# Side-chain changes at the interface between a minibinder and a MaoC family dehydratase

The target, a MaoC family dehydratase from Sphingomonadaceae: MRYFEDYQEGRIERFGAYEVKREDVIDFATKFDPQPFHLDDAAAAANPIFGRLAASGWHSCAMVMRMLIDHWTQNGYFSLGGTGVDELRWLKPVYPGDILSIEAEILSKSIPKSRSDIGFVNFRLTVFNQHDDIVMAMKVTNIQQRQPA

The starting minibinder, of 65 residues: GLTDAEELKAYLLRRLNAHLPELIEEWEKAIAEGASKEAIQEAKDRVESSIRTIEGVENDDYLYS

The site centred on a target loop containing R89, W90, L91, K92 and P93. The binder's first helix lay along a neighbouring surface formed by target E87, E103, R124, T126, I134 and K139. Its second helix met target L91, K92 and H131, and its C-terminal tail reached target H38, I49 and F50.

Nothing was measured in the laboratory, and every structure and outcome described here was computed. Each variant was built on, and compared with, the best design so far, termed the incumbent.

## The second helix and the tail

The prediction for T53Y with L63V was that binding would weaken greatly. Binder T53 had rested on target L91, and binder L63 on target I49, but the variant could not be placed reliably. Tyrosine may have been too bulky at 53, although the two changes were not separated.

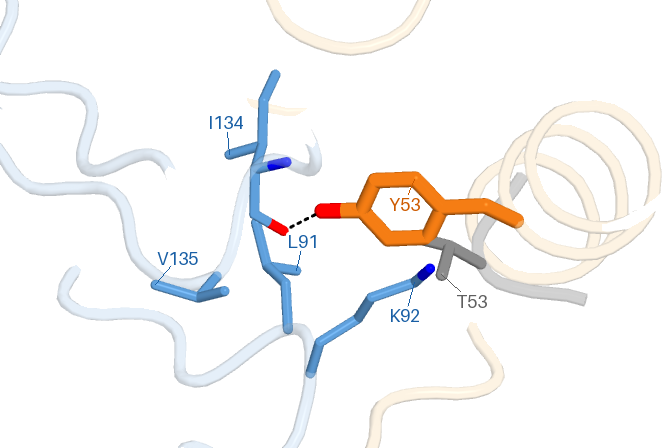
T53Y beside target L91, K92, I134 and V135, with the old side chain gray, the new one orange and target residues blue. Dashes in these pictures mark polar contacts in a single prediction; some don't hold up in repeat predictions, and the text doesn't count them.

Given S65Q, the variant was expected to roughly equal the incumbent. The binder's terminal residue kept its backbone hydrogen bond to target H38 and its contact with W90. The longer glutamine also reached target W58, without evident benefit.

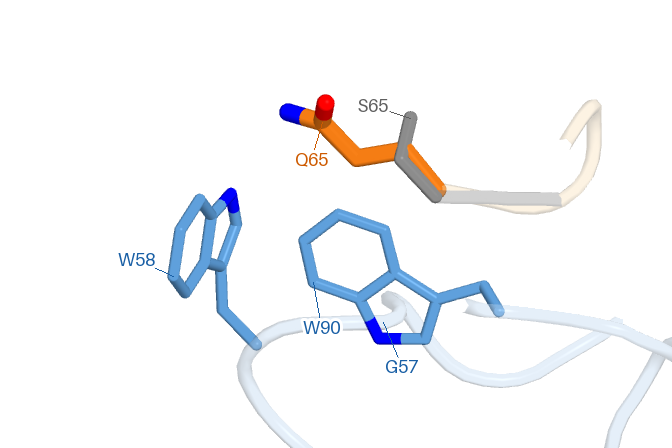
S65Q with target G57, W58 and W90.

## The first helix and its coupling to the tail

The L8M variant was predicted to bind far more tightly and became the incumbent. Leucine had touched only target E87, whereas methionine also packed against R124, A137, M138 and K139. Its flexible, unbranched chain probably settled into space that leucine could not reach. The tail shifted too: binder L63 gained a backbone hydrogen bond with target W90, while binder Y64 left target I49, F50 and L91.

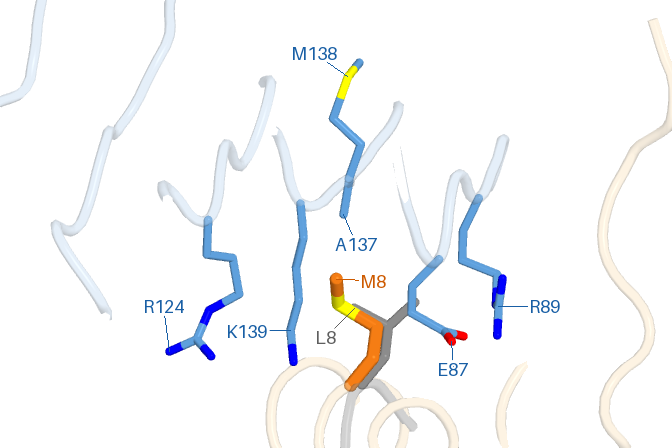
L8M among target E87, R89, R124, A137, M138 and K139.

Following S65Q on this background, modelled binding stayed about the same. Binder S65 had here been hydrogen-bonded to target D33, Q35, S56 and G57. Glutamine exchanged these bonds for one from its backbone to target H38 and still packed on W58 and W90, suggesting that the terminus had comparable alternative arrangements.

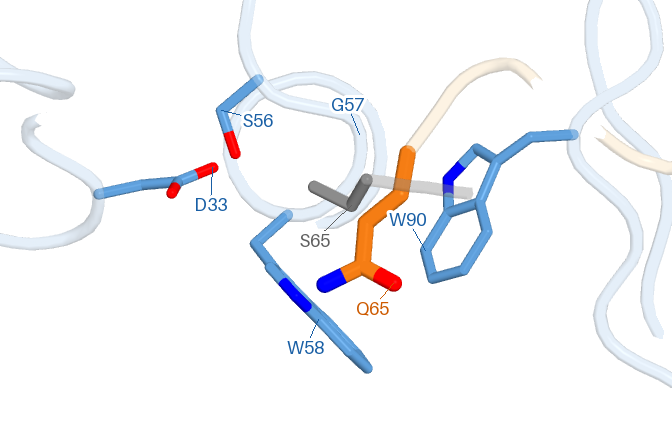
S65Q with target D33, S56, G57, W58 and W90.

L16N was predicted to leave binding essentially unchanged. Leucine had packed against target I134, and the polar asparagine only grazed L91 and I134. New contacts from binder L12 to target R89 and from binder H19 to target D133 may have compensated.

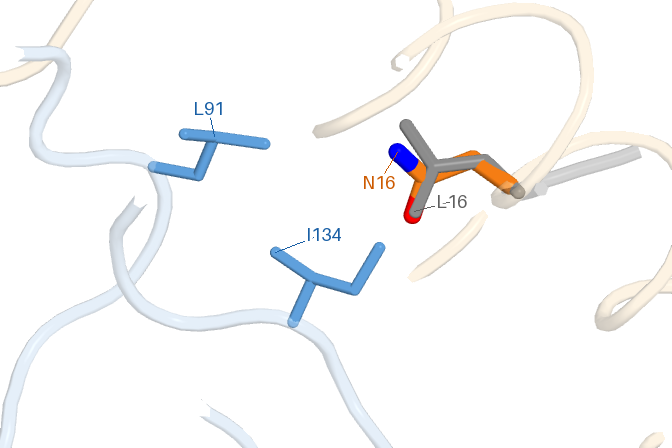
L16N near target L91 and I134.

With A5D and L12Y, the variant was expected to fall far short of the incumbent. Aspartate formed a salt bridge with target R89 but approached the similarly charged E87. Tyrosine kept target L91 and traded I134 for R89 and A137, while binder M8 lost target A137 and M138. The ring may have crowded the methionine, though charge repulsion could also have contributed.

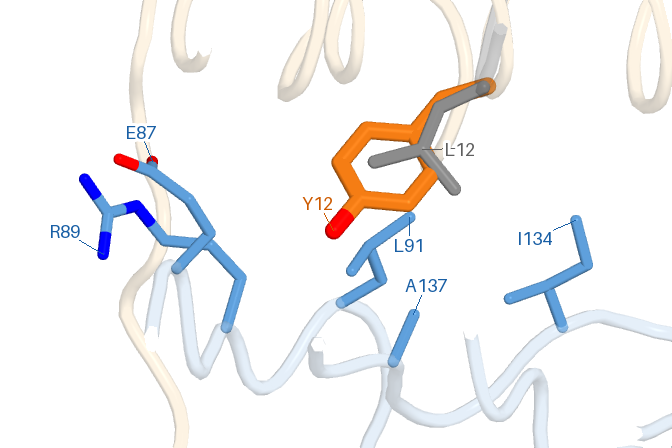
L12Y with target E87, R89, L91, I134 and A137.

The variant combining A5M, L12M, R15W and T53R was predicted to bind far less tightly. No dependable complex was obtained. Tryptophan could not reproduce the salt bridge from binder R15 to target E103, and binder positions 12 and 53, both against target L91, changed together, so the cause remained unresolved.

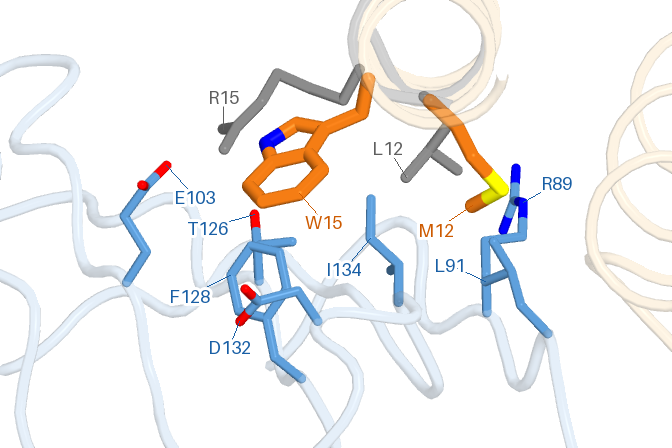
R15W and L12M, laid onto the earlier design's pose, with target R89, L91, E103, T126, F128, D132 and I134.

## Contacts on either side of the central loop

Following D61F and L63P, the binder was expected to bind more tightly, and both changes were carried forward. Aspartate had made no lasting contact, and phenylalanine only brushed target I49. Proline, which lacks an amide hydrogen, gave up leucine's backbone bond to target W90 and its packing along W90 to P93, resting on I49 instead. Binder Y62 gained target W90, and binder Y64 regained target I49 and F50. The pair appeared to reseat the tail's aromatic residues.

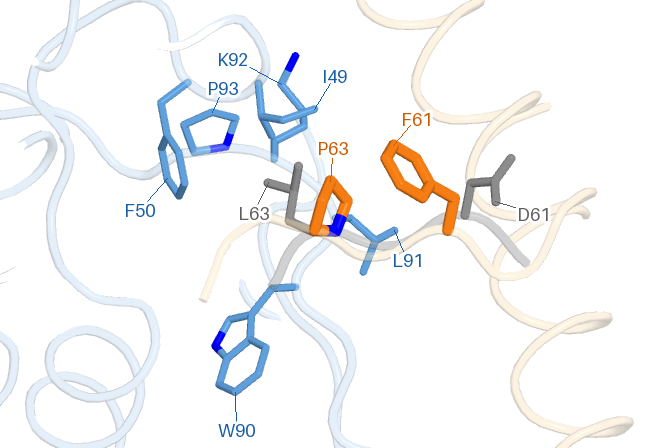
L63P and D61F with target I49, F50, W90, L91, K92 and P93.

The prediction for A5L, Y11E, L12V and L16F together was a large loss of binding. The variant had no trustworthy placement. Binder Y11 had packed on target R124 and hydrogen-bonded to T126, and glutamate there might have been repelled by target E103. Altered packing at binder 12 and 16, which had both touched target I134, was another possible cause.

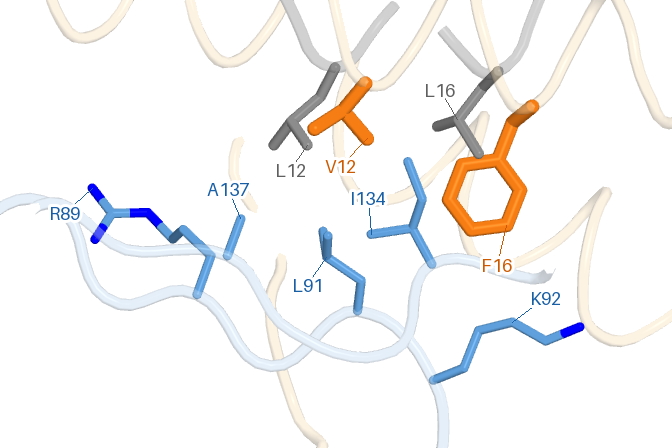
L12V and L16F with target R89, L91, K92, I134 and A137.

Given D4A, L16N, P21A and S65Q, the variant was expected to surpass the incumbent, and all four were retained. Alanine at 4 removed a like-charge approach to target E87, at the price of a salt bridge with K139. Binder N16 loosened the contact with target I134, binder Q65 added target W58, and binder H19 gained hydrogen bonds to target H131 and D133. Position 21 made no stable contact, although alanine generally suits a helix better than proline. Since L16N and S65Q had been neutral earlier, charge relief or a steadier helix seemed plausible, but neither was isolated.

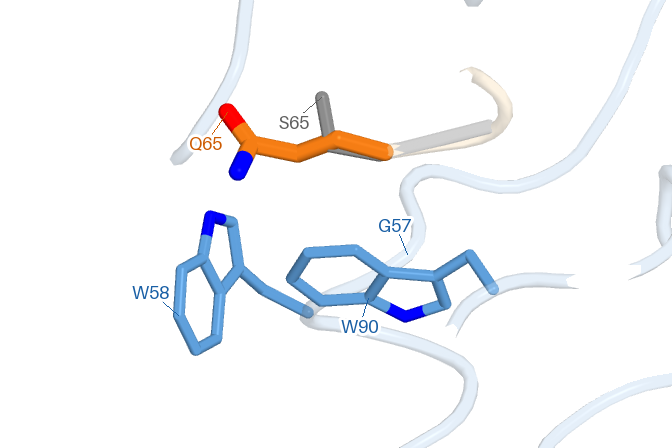
S65Q beside target G57, W58 and W90.

## The tail against the hydrophobic patch

The variant carrying A4Q, Y62I, P63F and Y64F was predicted to bind less tightly. Glutamine added a hydrogen bond to target K139, but the tail's packing thinned. Binder I62 lost target R89 and L91 and barely reached W90, binder F63 moved from target I49 to W90, and binder F64 lost target F50, K92 and P93.

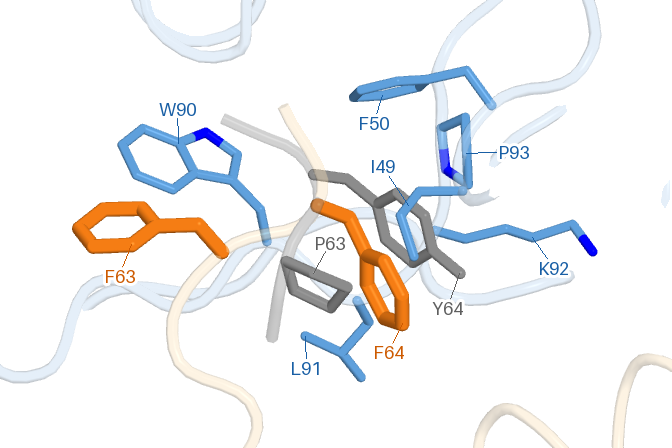
Y64F and P63F with target I49, F50, W90, L91, K92 and P93.

Following A5T and Y64F, expected binding was about that of the incumbent. Threonine hydrogen-bonded to target E87, which binder A4 ceased to touch. Phenylalanine kept all of tyrosine's packing, on target I49, F50 and W90 to P93. The hydroxyl thus seemed dispensable, and the preceding variant's loss more likely arose from its other changes.

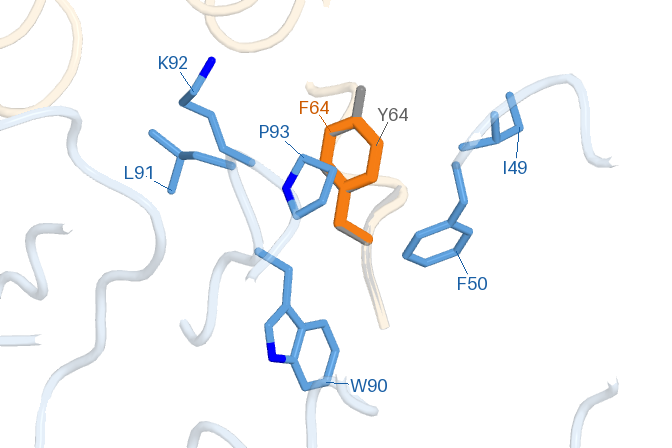
Y64F among target I49, F50, W90, L91, K92 and P93.

P63S alone was predicted to weaken binding. Serine lost proline's contact with target I49 and scarcely touched W90. Proline probably supplied both a small nonpolar surface and a backbone restraint that positioned its aromatic neighbours.

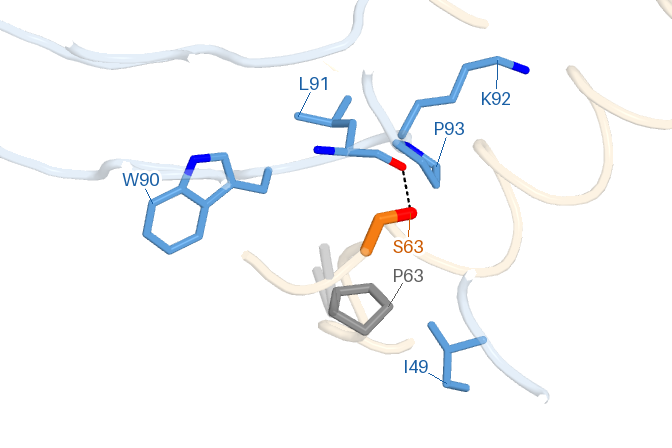
P63S with target I49, W90, L91, K92 and P93.

Given F61Y, the variant was expected to roughly match the incumbent. Either ring only skimmed target I49, and the added hydroxyl found no target partner, consistent with a peripheral position.

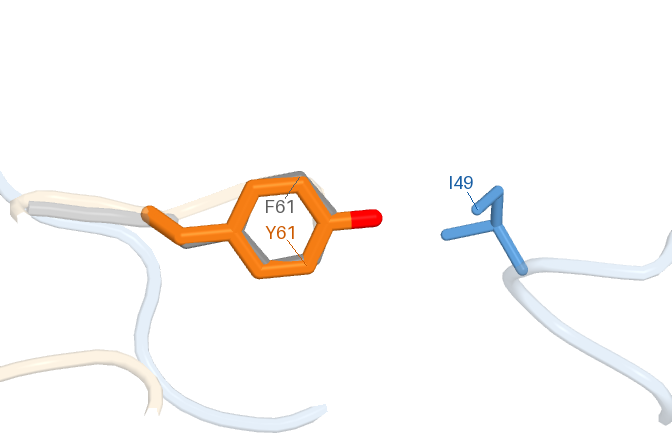
F61Y beside target I49.

## The helical faces and their polar partners

The variant with Y11L, R15E, R46L and Y62L was predicted to bind far less tightly. Its position on the target was uncertain. The changes removed the side chains that had hydrogen-bonded to target T126 and H131 and the ring that had covered R89 to L91. They also put an acid where arginine had paired with target E103. Any of these could have mattered.

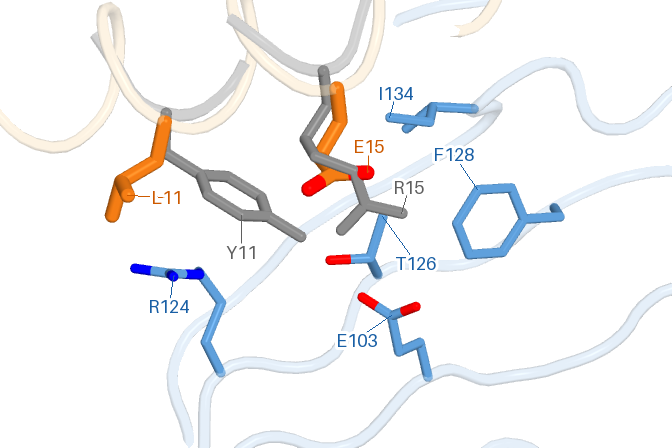
R15E and Y11L, laid onto the earlier design's pose, with target E103, R124, T126, F128 and I134.

Following Y11V, the binder was expected to bind less tightly. Valine still touched target R124 but could not hydrogen-bond to T126, and binder R15 and H19 lost contacts with target I134 and H131, respectively. Tyrosine's long, hydroxyl-tipped ring may have helped seat this stretch of helix.

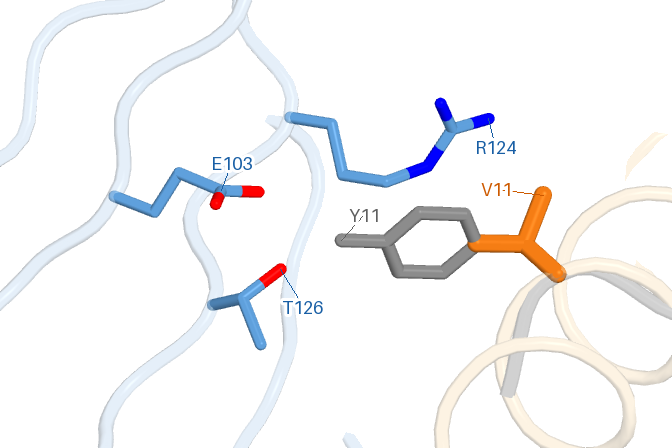
Y11V with target E103, R124 and T126.

The prediction for A5Y with S49W was weaker binding. Tyrosine, like alanine, hardly engaged target E87 or R89. Tryptophan replaced serine's hydrogen bond to target K92 with packing on K92 and P93, while binder R15 slipped from target I134. Added bulk may have displaced the binder, but neither change was tested alone.

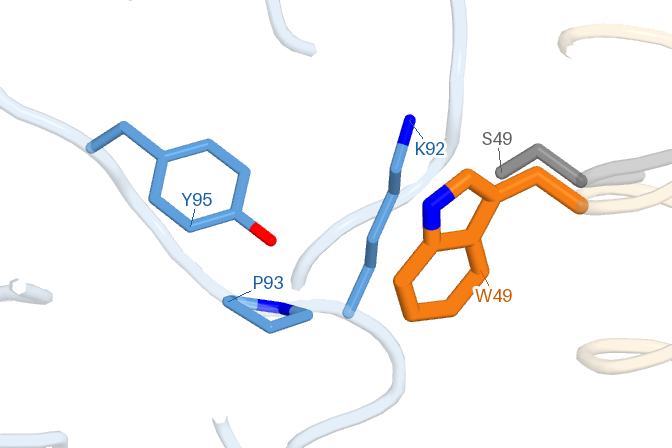
S49W with target K92, P93 and Y95.

Given Y11R and R15M, the variant was expected to fall short of the incumbent. Binder R11 kept the hydrogen bond to target T126 and took over the salt bridge with E103, while binder M15 retained only target I134. However, R11 lay against the positively charged target R124, with which binder M8 lost contact. Preserving the polar partners was apparently not enough.

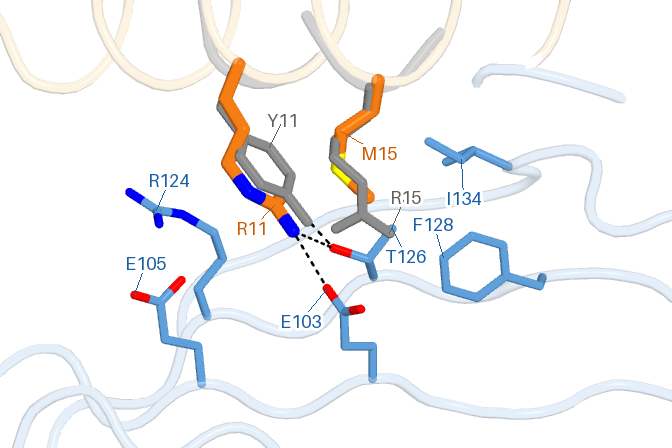
Y11R and R15M with target E103, E105, R124, T126, F128 and I134.

The variant pairing M8Y with Y11V was predicted to bind far less tightly. Binder V11 again lacked the bond to target T126. Binder Y8 kept methionine's partners and added a hydrogen bond to the backbone of target M138, but binder E7 lost its salt bridge with target K139. The loss exceeded that of Y11V alone, suggesting that the rigid ring fitted poorly despite its contacts.

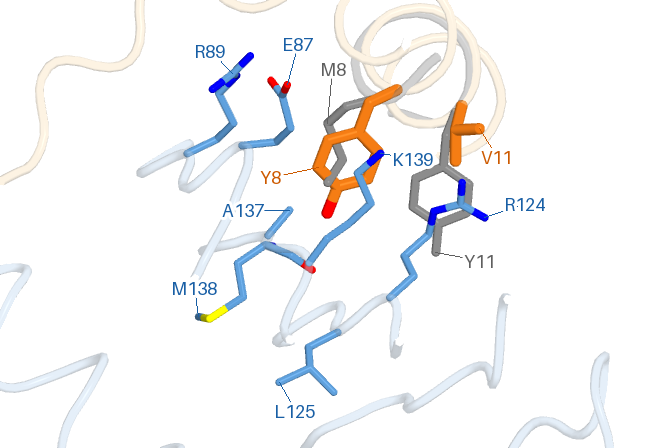
M8Y and Y11V with target E87, R89, R124, L125, A137, M138 and K139.

## The interface as a whole

The best design carried D4A, L8M, L16N, P21A, D61F, L63P and S65Q. Its interface was modelled with confidence, and its predicted binding far exceeded that of the starting design.

Its sequence was: GLTAAEEMKAYLLRRNNAHLAELIEEWEKAIAEGASKEAIQEAKDRVESSIRTIEGVENDFYPYQ

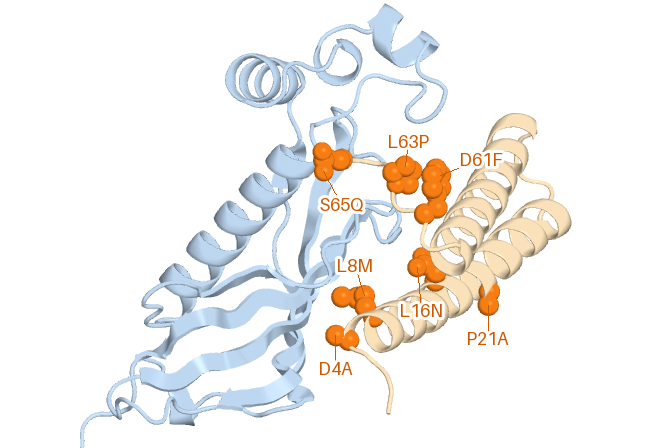
The whole final complex, with the target pale blue, the binder pale orange and side chains that differ from the start as orange spheres.

The predictions most clearly favored a flexible, nonpolar methionine at binder 8, against target E87, R124 and A137 to K139. They also favored tyrosine at binder 11, spanning target R124 and T126, and proline at binder 63, against target I49.

Less directly, they supported aromatic rings at binder 62 and 64 over the target's central loop, with tyrosine or phenylalanine serving at 64. Binder L12 and T53 against target L91, R15 against E103, R46 against H131 and S49 against K92 appeared worth keeping, although each was altered only in combination. Binder positions 16, 61 and 65 tolerated the single replacements tried on designs where they were isolated.

The predictions argued against a ring at binder 8, valine at 11 and serine at 63. More tentatively, they disfavored large aromatics at 12, 49 and 53, acids near target E87 or E103, and arginine at 11 beside target R124.